Q: The target is mouse phospholipase A2 inhibitor and Ly6/PLAUR domain-containing protein.

Target sequence: CPLTCEVCKGSGHTCSGKMKTCEDGKDACVVLVSESSTKGRKSVNTFKACMKYKDCYSGFVSTTMTPSDYMVSNAHCCQSDGCNSGSVPPPLNNRTENGLMCPSCIAPFQETCPGTQAARCVGRETHCIYFAGNVQAGIIHTKFATRGCATESACHTKAGAEVPSAFYLYFLRRADCLPAPYPPGRGE

Starting minibinder: ESVKEMSKKMSFDENLELAKDPNITDKDDMLEIFKQAYIKNPDMSKKETREIIKALRQFQKKNGIDNFHVSDEDYDLLNDDDLEFFKQQLALLQ

A: Every structure and binding outcome here is computed rather than measured.

Q: What does p.Asp66Val/p.Gln88Leu/p.Gln94Phe do to the starting binder?

A: It is predicted to weaken binding, so the start remains the best design so far. Val66 cannot keep the salt bridge to target Lys143, and Leu88 trades a hydrogen bond to target Tyr168 for contact with Thr38. Phe94 keeps a backbone hydrogen bond to target Lys39 but stops packing against it. No single loss can be blamed.

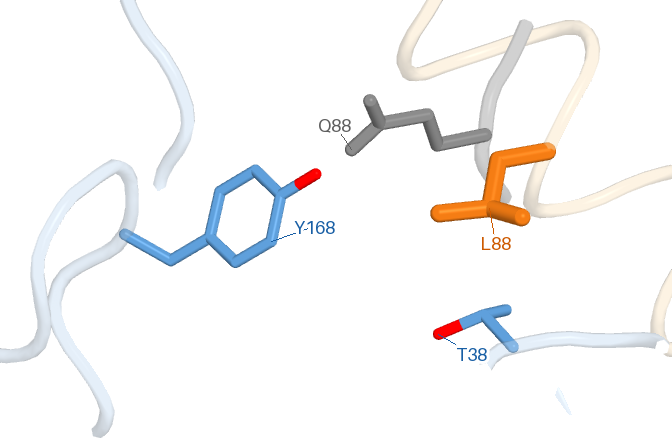
Close-up of p.Gln88Leu with target Thr38 and Tyr168, showing the old side chain in gray, the new in orange and target residues in blue. Each close-up shows one of several predicted models, with close polar atoms joined by dashes; the text counts only contacts that most of the models share.

Q: And p.His69Thr/p.Gln94Tyr?

A: Computed binding goes down, and both edits are dropped. Thr69 preserves the binder strand's backbone pairing with target His141 but loses the packing there, while Tyr94 only grazes target Lys39. Binder Asp66 and Asn67 also lose side-chain contacts with target Lys143.

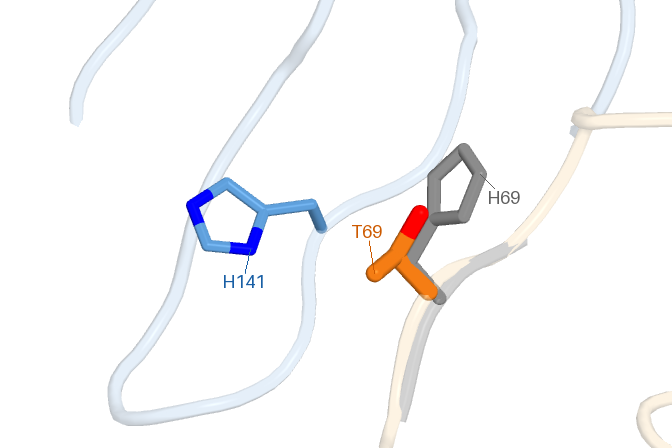
The p.His69Thr edit beside target His141.

Q: How does p.His69Gln/p.Ala91Glu/p.Leu92Gln fare?

A: It is predicted to be tolerated, but only improvements are carried forward. Gln69 retains both contacts with target His141, and Gln92 still lies against target Ile106 and Pro108. Glu91 adds a salt bridge to target Arg41, without net benefit.

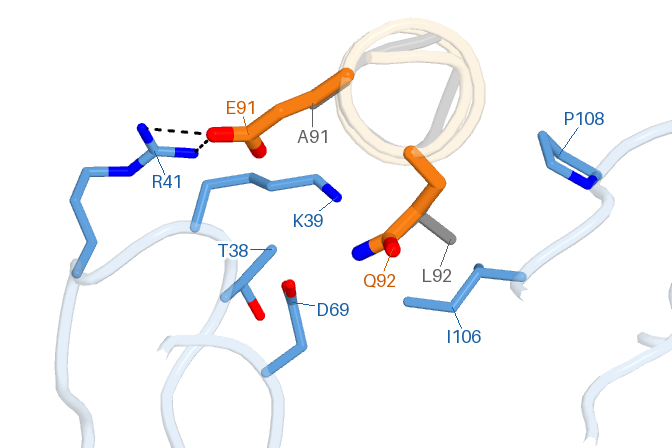
Edits p.Leu92Gln/p.Ala91Glu with target Thr38, Lys39, Arg41, Ile106 and Pro108.

Q: What about p.Leu78Trp/p.Gln88Leu/p.Gln89Lys?

A: The predicted effect is strongly negative. The mutant cannot be placed reliably on the target, so its contacts are unknown. Beforehand, Leu78 meets target Ile139 and Ile140, Gln88 bonds to target Tyr168, and Gln89 touches target Phe109 and Thr142. Added bulk or charge may suit these largely nonpolar surfaces poorly.

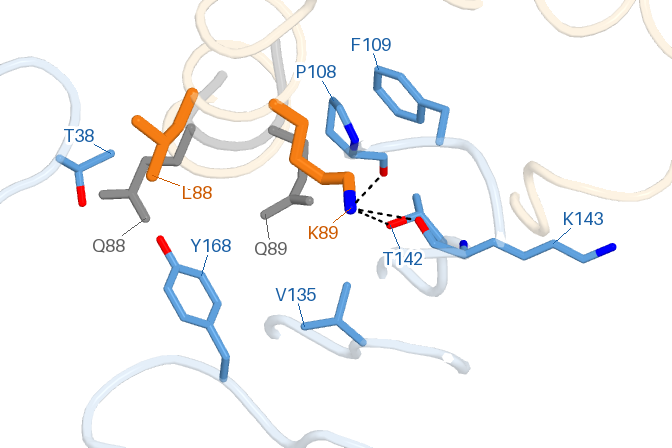
Edits p.Gln89Lys/p.Gln88Leu with target residues including Phe109, Thr142 and Tyr168.

Q: What happens with p.Leu31Tyr/p.Gln88Met?

A: Predicted affinity hardly moves. Tyr31 keeps target Phe109 but loses Gln110, and Met88 replaces a hydrogen bond with packing against target Thr38 and Tyr168. The salt bridge from Asp66 to target Lys143 also disappears, suggesting that it is dispensable.

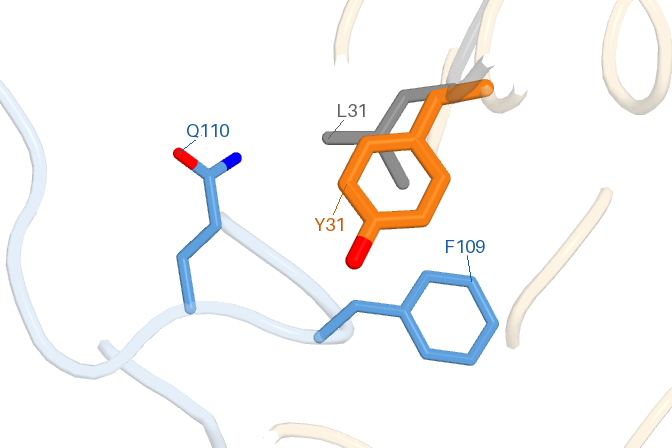
The p.Leu31Tyr edit with target Phe109 and Gln110.

Q: And p.Phe68His/p.Gln94Glu?

A: This mutant is predicted to be severely damaging. Phe68, on the binder's strand, rests against target Phe109 and Ile140, whereas His68 finds no lasting partner. Glu94 only brushes target Lys39, and Asn67 loses its hold on target Phe109. A smaller, polar ring probably suits this hydrophobic patch badly, though the edits are not separated.

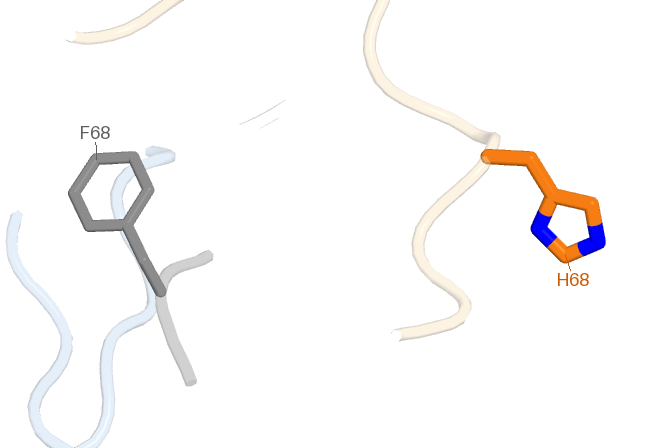
Close-up of p.Phe68His, with the old binder laid onto the new pose.

Q: What does p.Asp81Glu/p.Asp82Glu do?

A: It is predicted to strengthen binding, making this the best design so far. Both edits, in the binder's last helix, keep the charge and add one carbon of reach. Position 81, previously without a steady partner, forms a salt bridge with target Lys9. Glu82 keeps target Ile140, adds Gly138 and hydrogen-bonds to the Ile139 backbone.

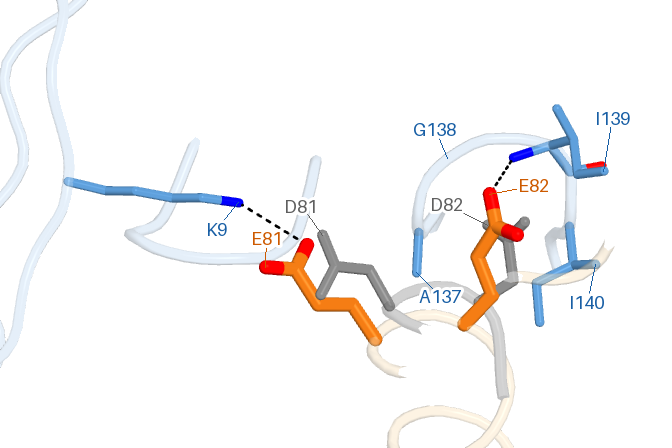
Edits p.Asp81Glu/p.Asp82Glu with target Lys9 and Ala137 through Ile140.

Q: On that background, what about p.Asp28Gln/p.Phe86Val?

A: Computed binding stays level, so neither edit is kept. Gln28 gains a hydrogen bond to target Gln110, while the smaller Val86 touches target Ile140 instead of Phe109. Gains and losses may cancel.

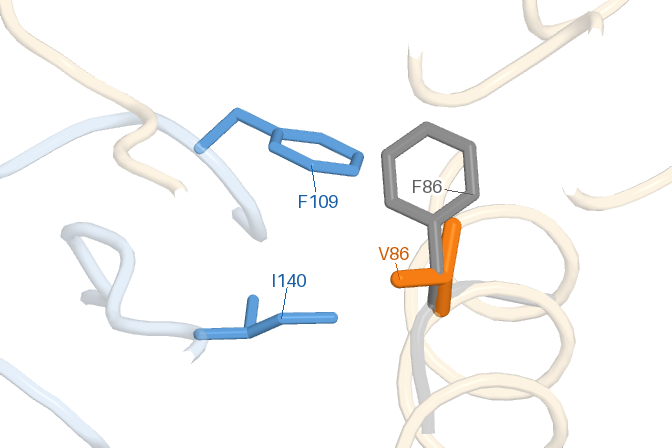
The p.Phe86Val edit with target Phe109 and Ile140.

Q: How does p.Ser71Glu/p.Leu78Val/p.Leu90Met compare?

A: Predicted affinity increases slightly, and all three edits join the best design so far. The contacts do not explain why. Position 71 has no stable partner before or after in this model, Val78 still meets target Ile139 and Ile140, and Met90 makes less contact with target Phe109 than leucine does.

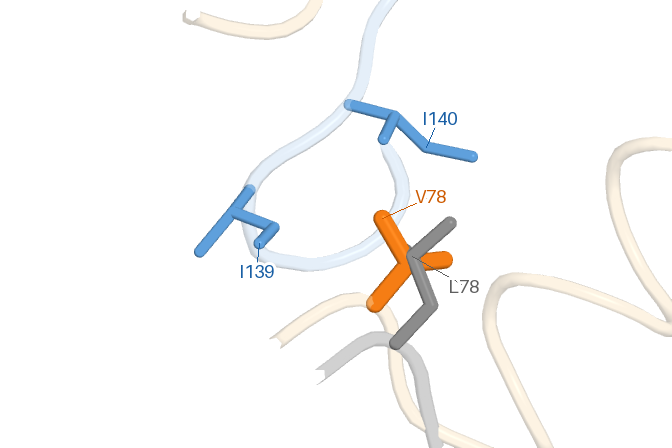
The p.Leu78Val edit with target Ile139 and Ile140.

Q: And p.Lys27Leu/p.Gln58Arg/p.Leu77Glu?

A: The predicted effect is neutral, and the edits are set aside. All are peripheral: Leu27 skims target Phe109 and Gln110, Arg58 has no steady partner, and Glu77 gives up a faint contact with target Ile139.

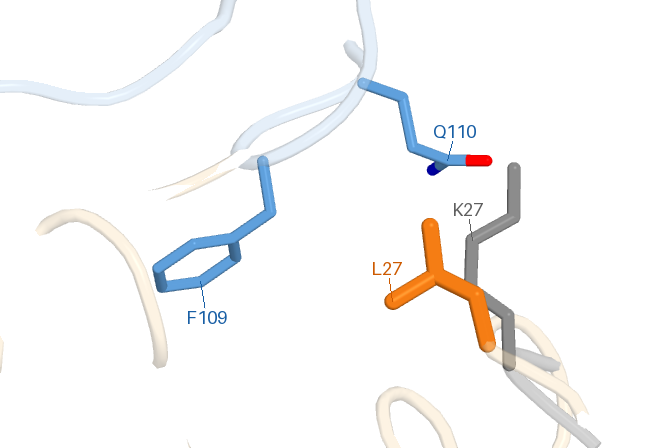
The p.Lys27Leu edit with target Phe109 and Gln110.

Q: What comes of p.Asp28Asn/p.Asn67Glu/p.Leu92Gln?

A: This mutant is predicted to be tolerated, without a gain. Glu67 loses asparagine's contacts with target Phe109 but preserves its backbone hydrogen bonds to target Thr142 and Lys143, which may matter more. Asn28 sits off the interface, and Gln92 again covers target Ile106 and Pro108.

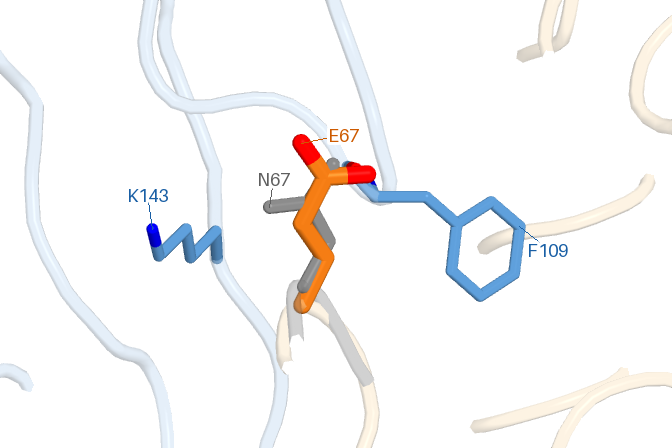
The p.Asn67Glu edit with target Phe109 and Lys143.

Q: What about p.His69Tyr/p.Glu82Gly?

A: Predicted affinity is about the same, so His69 and Glu82 stay. Tyr69 keeps the contacts with target His141 and adds a hydrogen bond, while Gly82 gives up nearly all contact with the target's Gly138 to Ile140 stretch. Either gains elsewhere compensate, or Glu81 is the more useful of the paired glutamates.

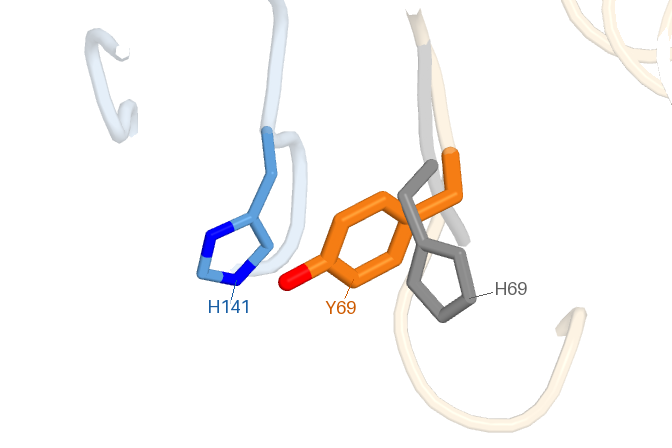
The p.His69Tyr edit beside target His141.

Q: And p.Phe34Leu/p.Arg57His?

A: Computed binding goes up, and this becomes the best design so far. Unlike phenylalanine, Leu34 in the third helix settles against target Phe109. Position 57 has no steady target contact either way. A better hydrophobic fit around target Phe109 is a plausible cause, although an indirect contribution from His57 remains possible.

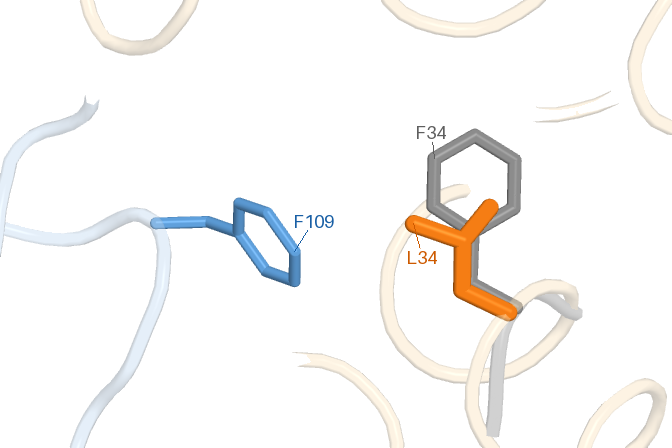
The p.Phe34Leu edit beside target Phe109.

Q: How does p.Val70Asn/p.Glu82Ser/p.Phe85Val fare?

A: Predicted affinity decreases sharply. Phe85 spans target Val135, Ala137, Ile140, Thr142 and Tyr168, but valine reaches only Ala137 and Tyr168. Ser82 retains just target Ile140, and Asn70 shifts from target Ile139 to Ile140. Since position 82 accepts glycine in another mutant, losing the ring or making position 70 polar is the likelier cause.

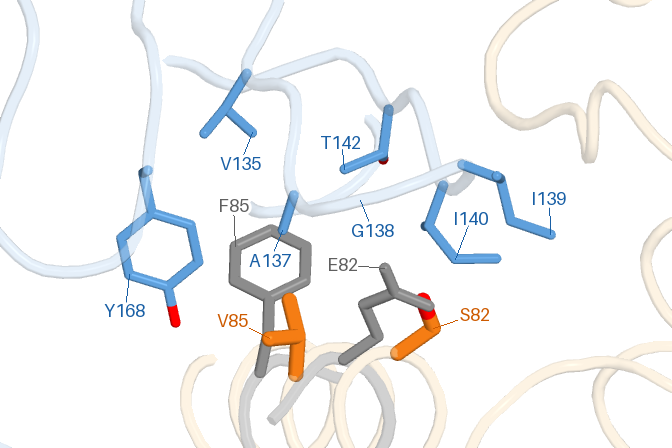
Edits p.Phe85Val/p.Glu82Ser with target residues including Val135, Ala137, Ile140 and Tyr168.

Q: What happens with p.Val70Ser/p.Glu82Val/p.Leu93Met?

A: It is predicted to weaken binding. Ser70 scarcely reaches target Ile139, Val82 loses target Gly138, and Met93 keeps leucine's contacts with target Pro108 and Phe109. Binder Leu34 and Phe68 also slip off target Phe109. This fits a preference for valine at position 70 without isolating it.

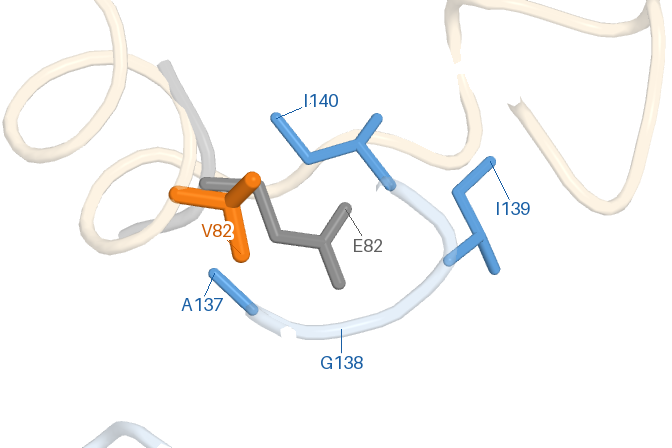
The p.Glu82Val edit with target Ala137 through Ile140.

Q: And p.Asn67Leu/p.Phe68Trp/p.Val70Trp?

A: Computed binding goes down steeply. Leu67 cannot hydrogen-bond through its side chain to the target's Phe109 backbone. Trp70 still meets target Ile139, but Trp68, Leu34 and Leu56 all lose target Phe109. Two bulky rings on one short strand may disturb the surrounding fit.

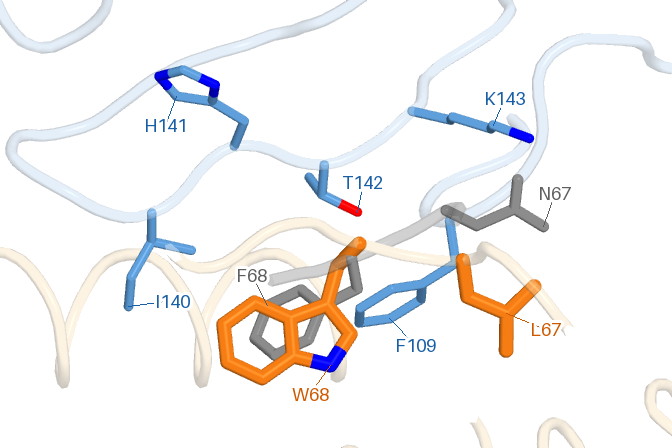
Edits p.Asn67Leu/p.Phe68Trp with target Phe109 and Ile140 through Lys143.

Q: What does p.Asn67Asp/p.His69Tyr do?

A: It is predicted to leave binding much as it is, and is not kept. Asp67 exchanges contacts with target Phe109 for a salt bridge to Lys143, and Tyr69 again adds a hydrogen bond to target His141. Backbone pairing survives at both positions, which may explain the tolerance.

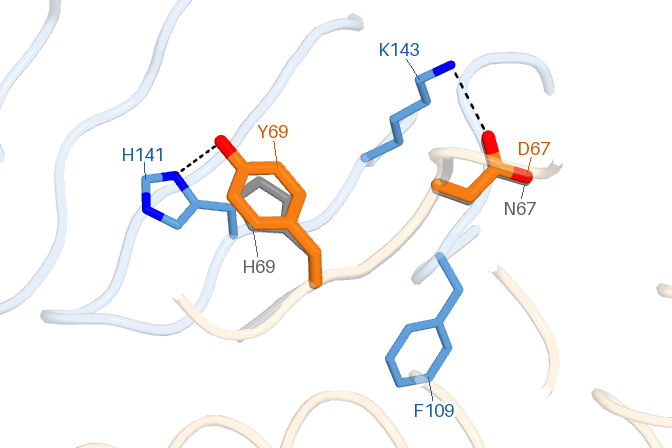
Edits p.Asn67Asp/p.His69Tyr with target Phe109, His141 and Lys143.

Q: How about p.Val78Ile/p.Glu82Gln/p.Leu92Asn?

A: The predicted effect is negligible, so these edits are left out. Ile78 covers the same target isoleucines as valine, and Gln82 loses target Ile140. Asn92 keeps target Ile106 and Pro108 but releases Thr38 and Lys39, while Gln88 moves its hydrogen bond from target Tyr168 to Thr38.

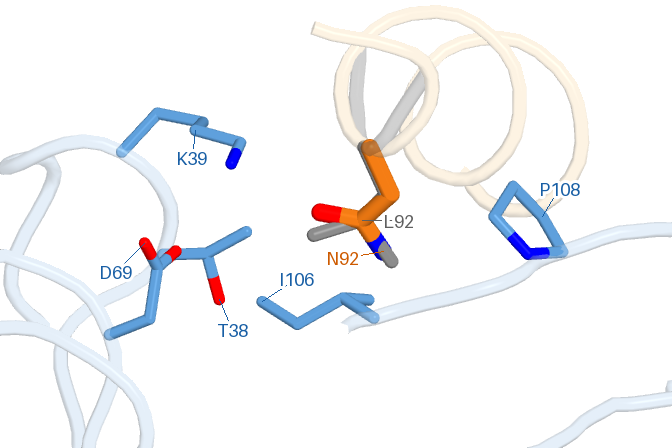
The p.Leu92Asn edit with target Thr38, Lys39, Ile106 and Pro108.

Q: Which design is best overall?

A: The one carrying p.Phe34Leu/p.Arg57His/p.Ser71Glu/p.Leu78Val/p.Asp81Glu/p.Asp82Glu/p.Leu90Met, whose predicted binding is far better than the start's. Its interface is modelled with confidence, and here Glu71 does engage the target, pairing with the Ile139 backbone and hydrogen-bonding to His141.

Final sequence: ESVKEMSKKMSFDENLELAKDPNITDKDDMLEILKQAYIKNPDMSKKETREIIKALHQFQKKNGIDNFHVEDEDYDLVNDEELEFFKQQMALLQ

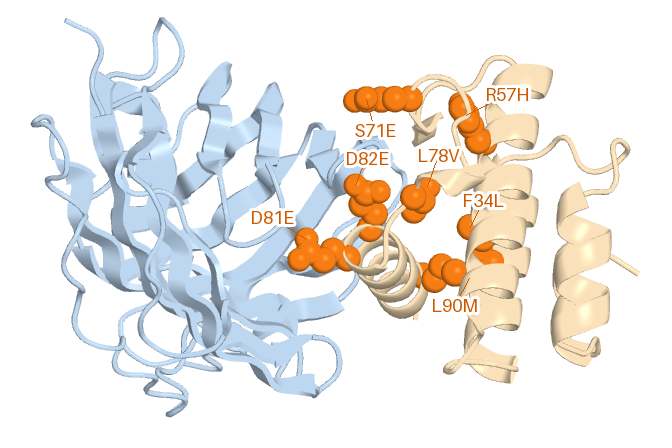
The whole final complex, with the target pale blue, the binder pale orange and side chains that differ from the start as orange spheres.

Q: What does this target want from a binder?

A: The predictions favor backbone pairing between binder residues 67 to 71 and target Ile139 to Lys143, flanked by well-fitted hydrophobic side chains. Binder Leu31, Leu34, Leu56, Phe68 and Leu93 surround target Phe109. Aliphatic residues at 70 and 78 cover target Ile139, and the broad ring of Phe85 links target Ile140 with Val135 and Tyr168. At the edge, they favor the glutamate pair at 81 and 82, with Glu81 reaching target Lys9.

Binder positions 67 and 92 accept several polar side chains, 69 accepts those that still lie against target His141, and 82 allows some variation. Extra salt bridges or hydrogen bonds do not reliably raise predicted affinity. The predictions argue against histidine or tryptophan at 68, polar or very bulky residues at 70, shrinking Phe85, and combining Trp78, Leu88 and Lys89. Every mutant replacing Gln94 also fares worse. These cautions all come from combined edits, so each position's share is an inference.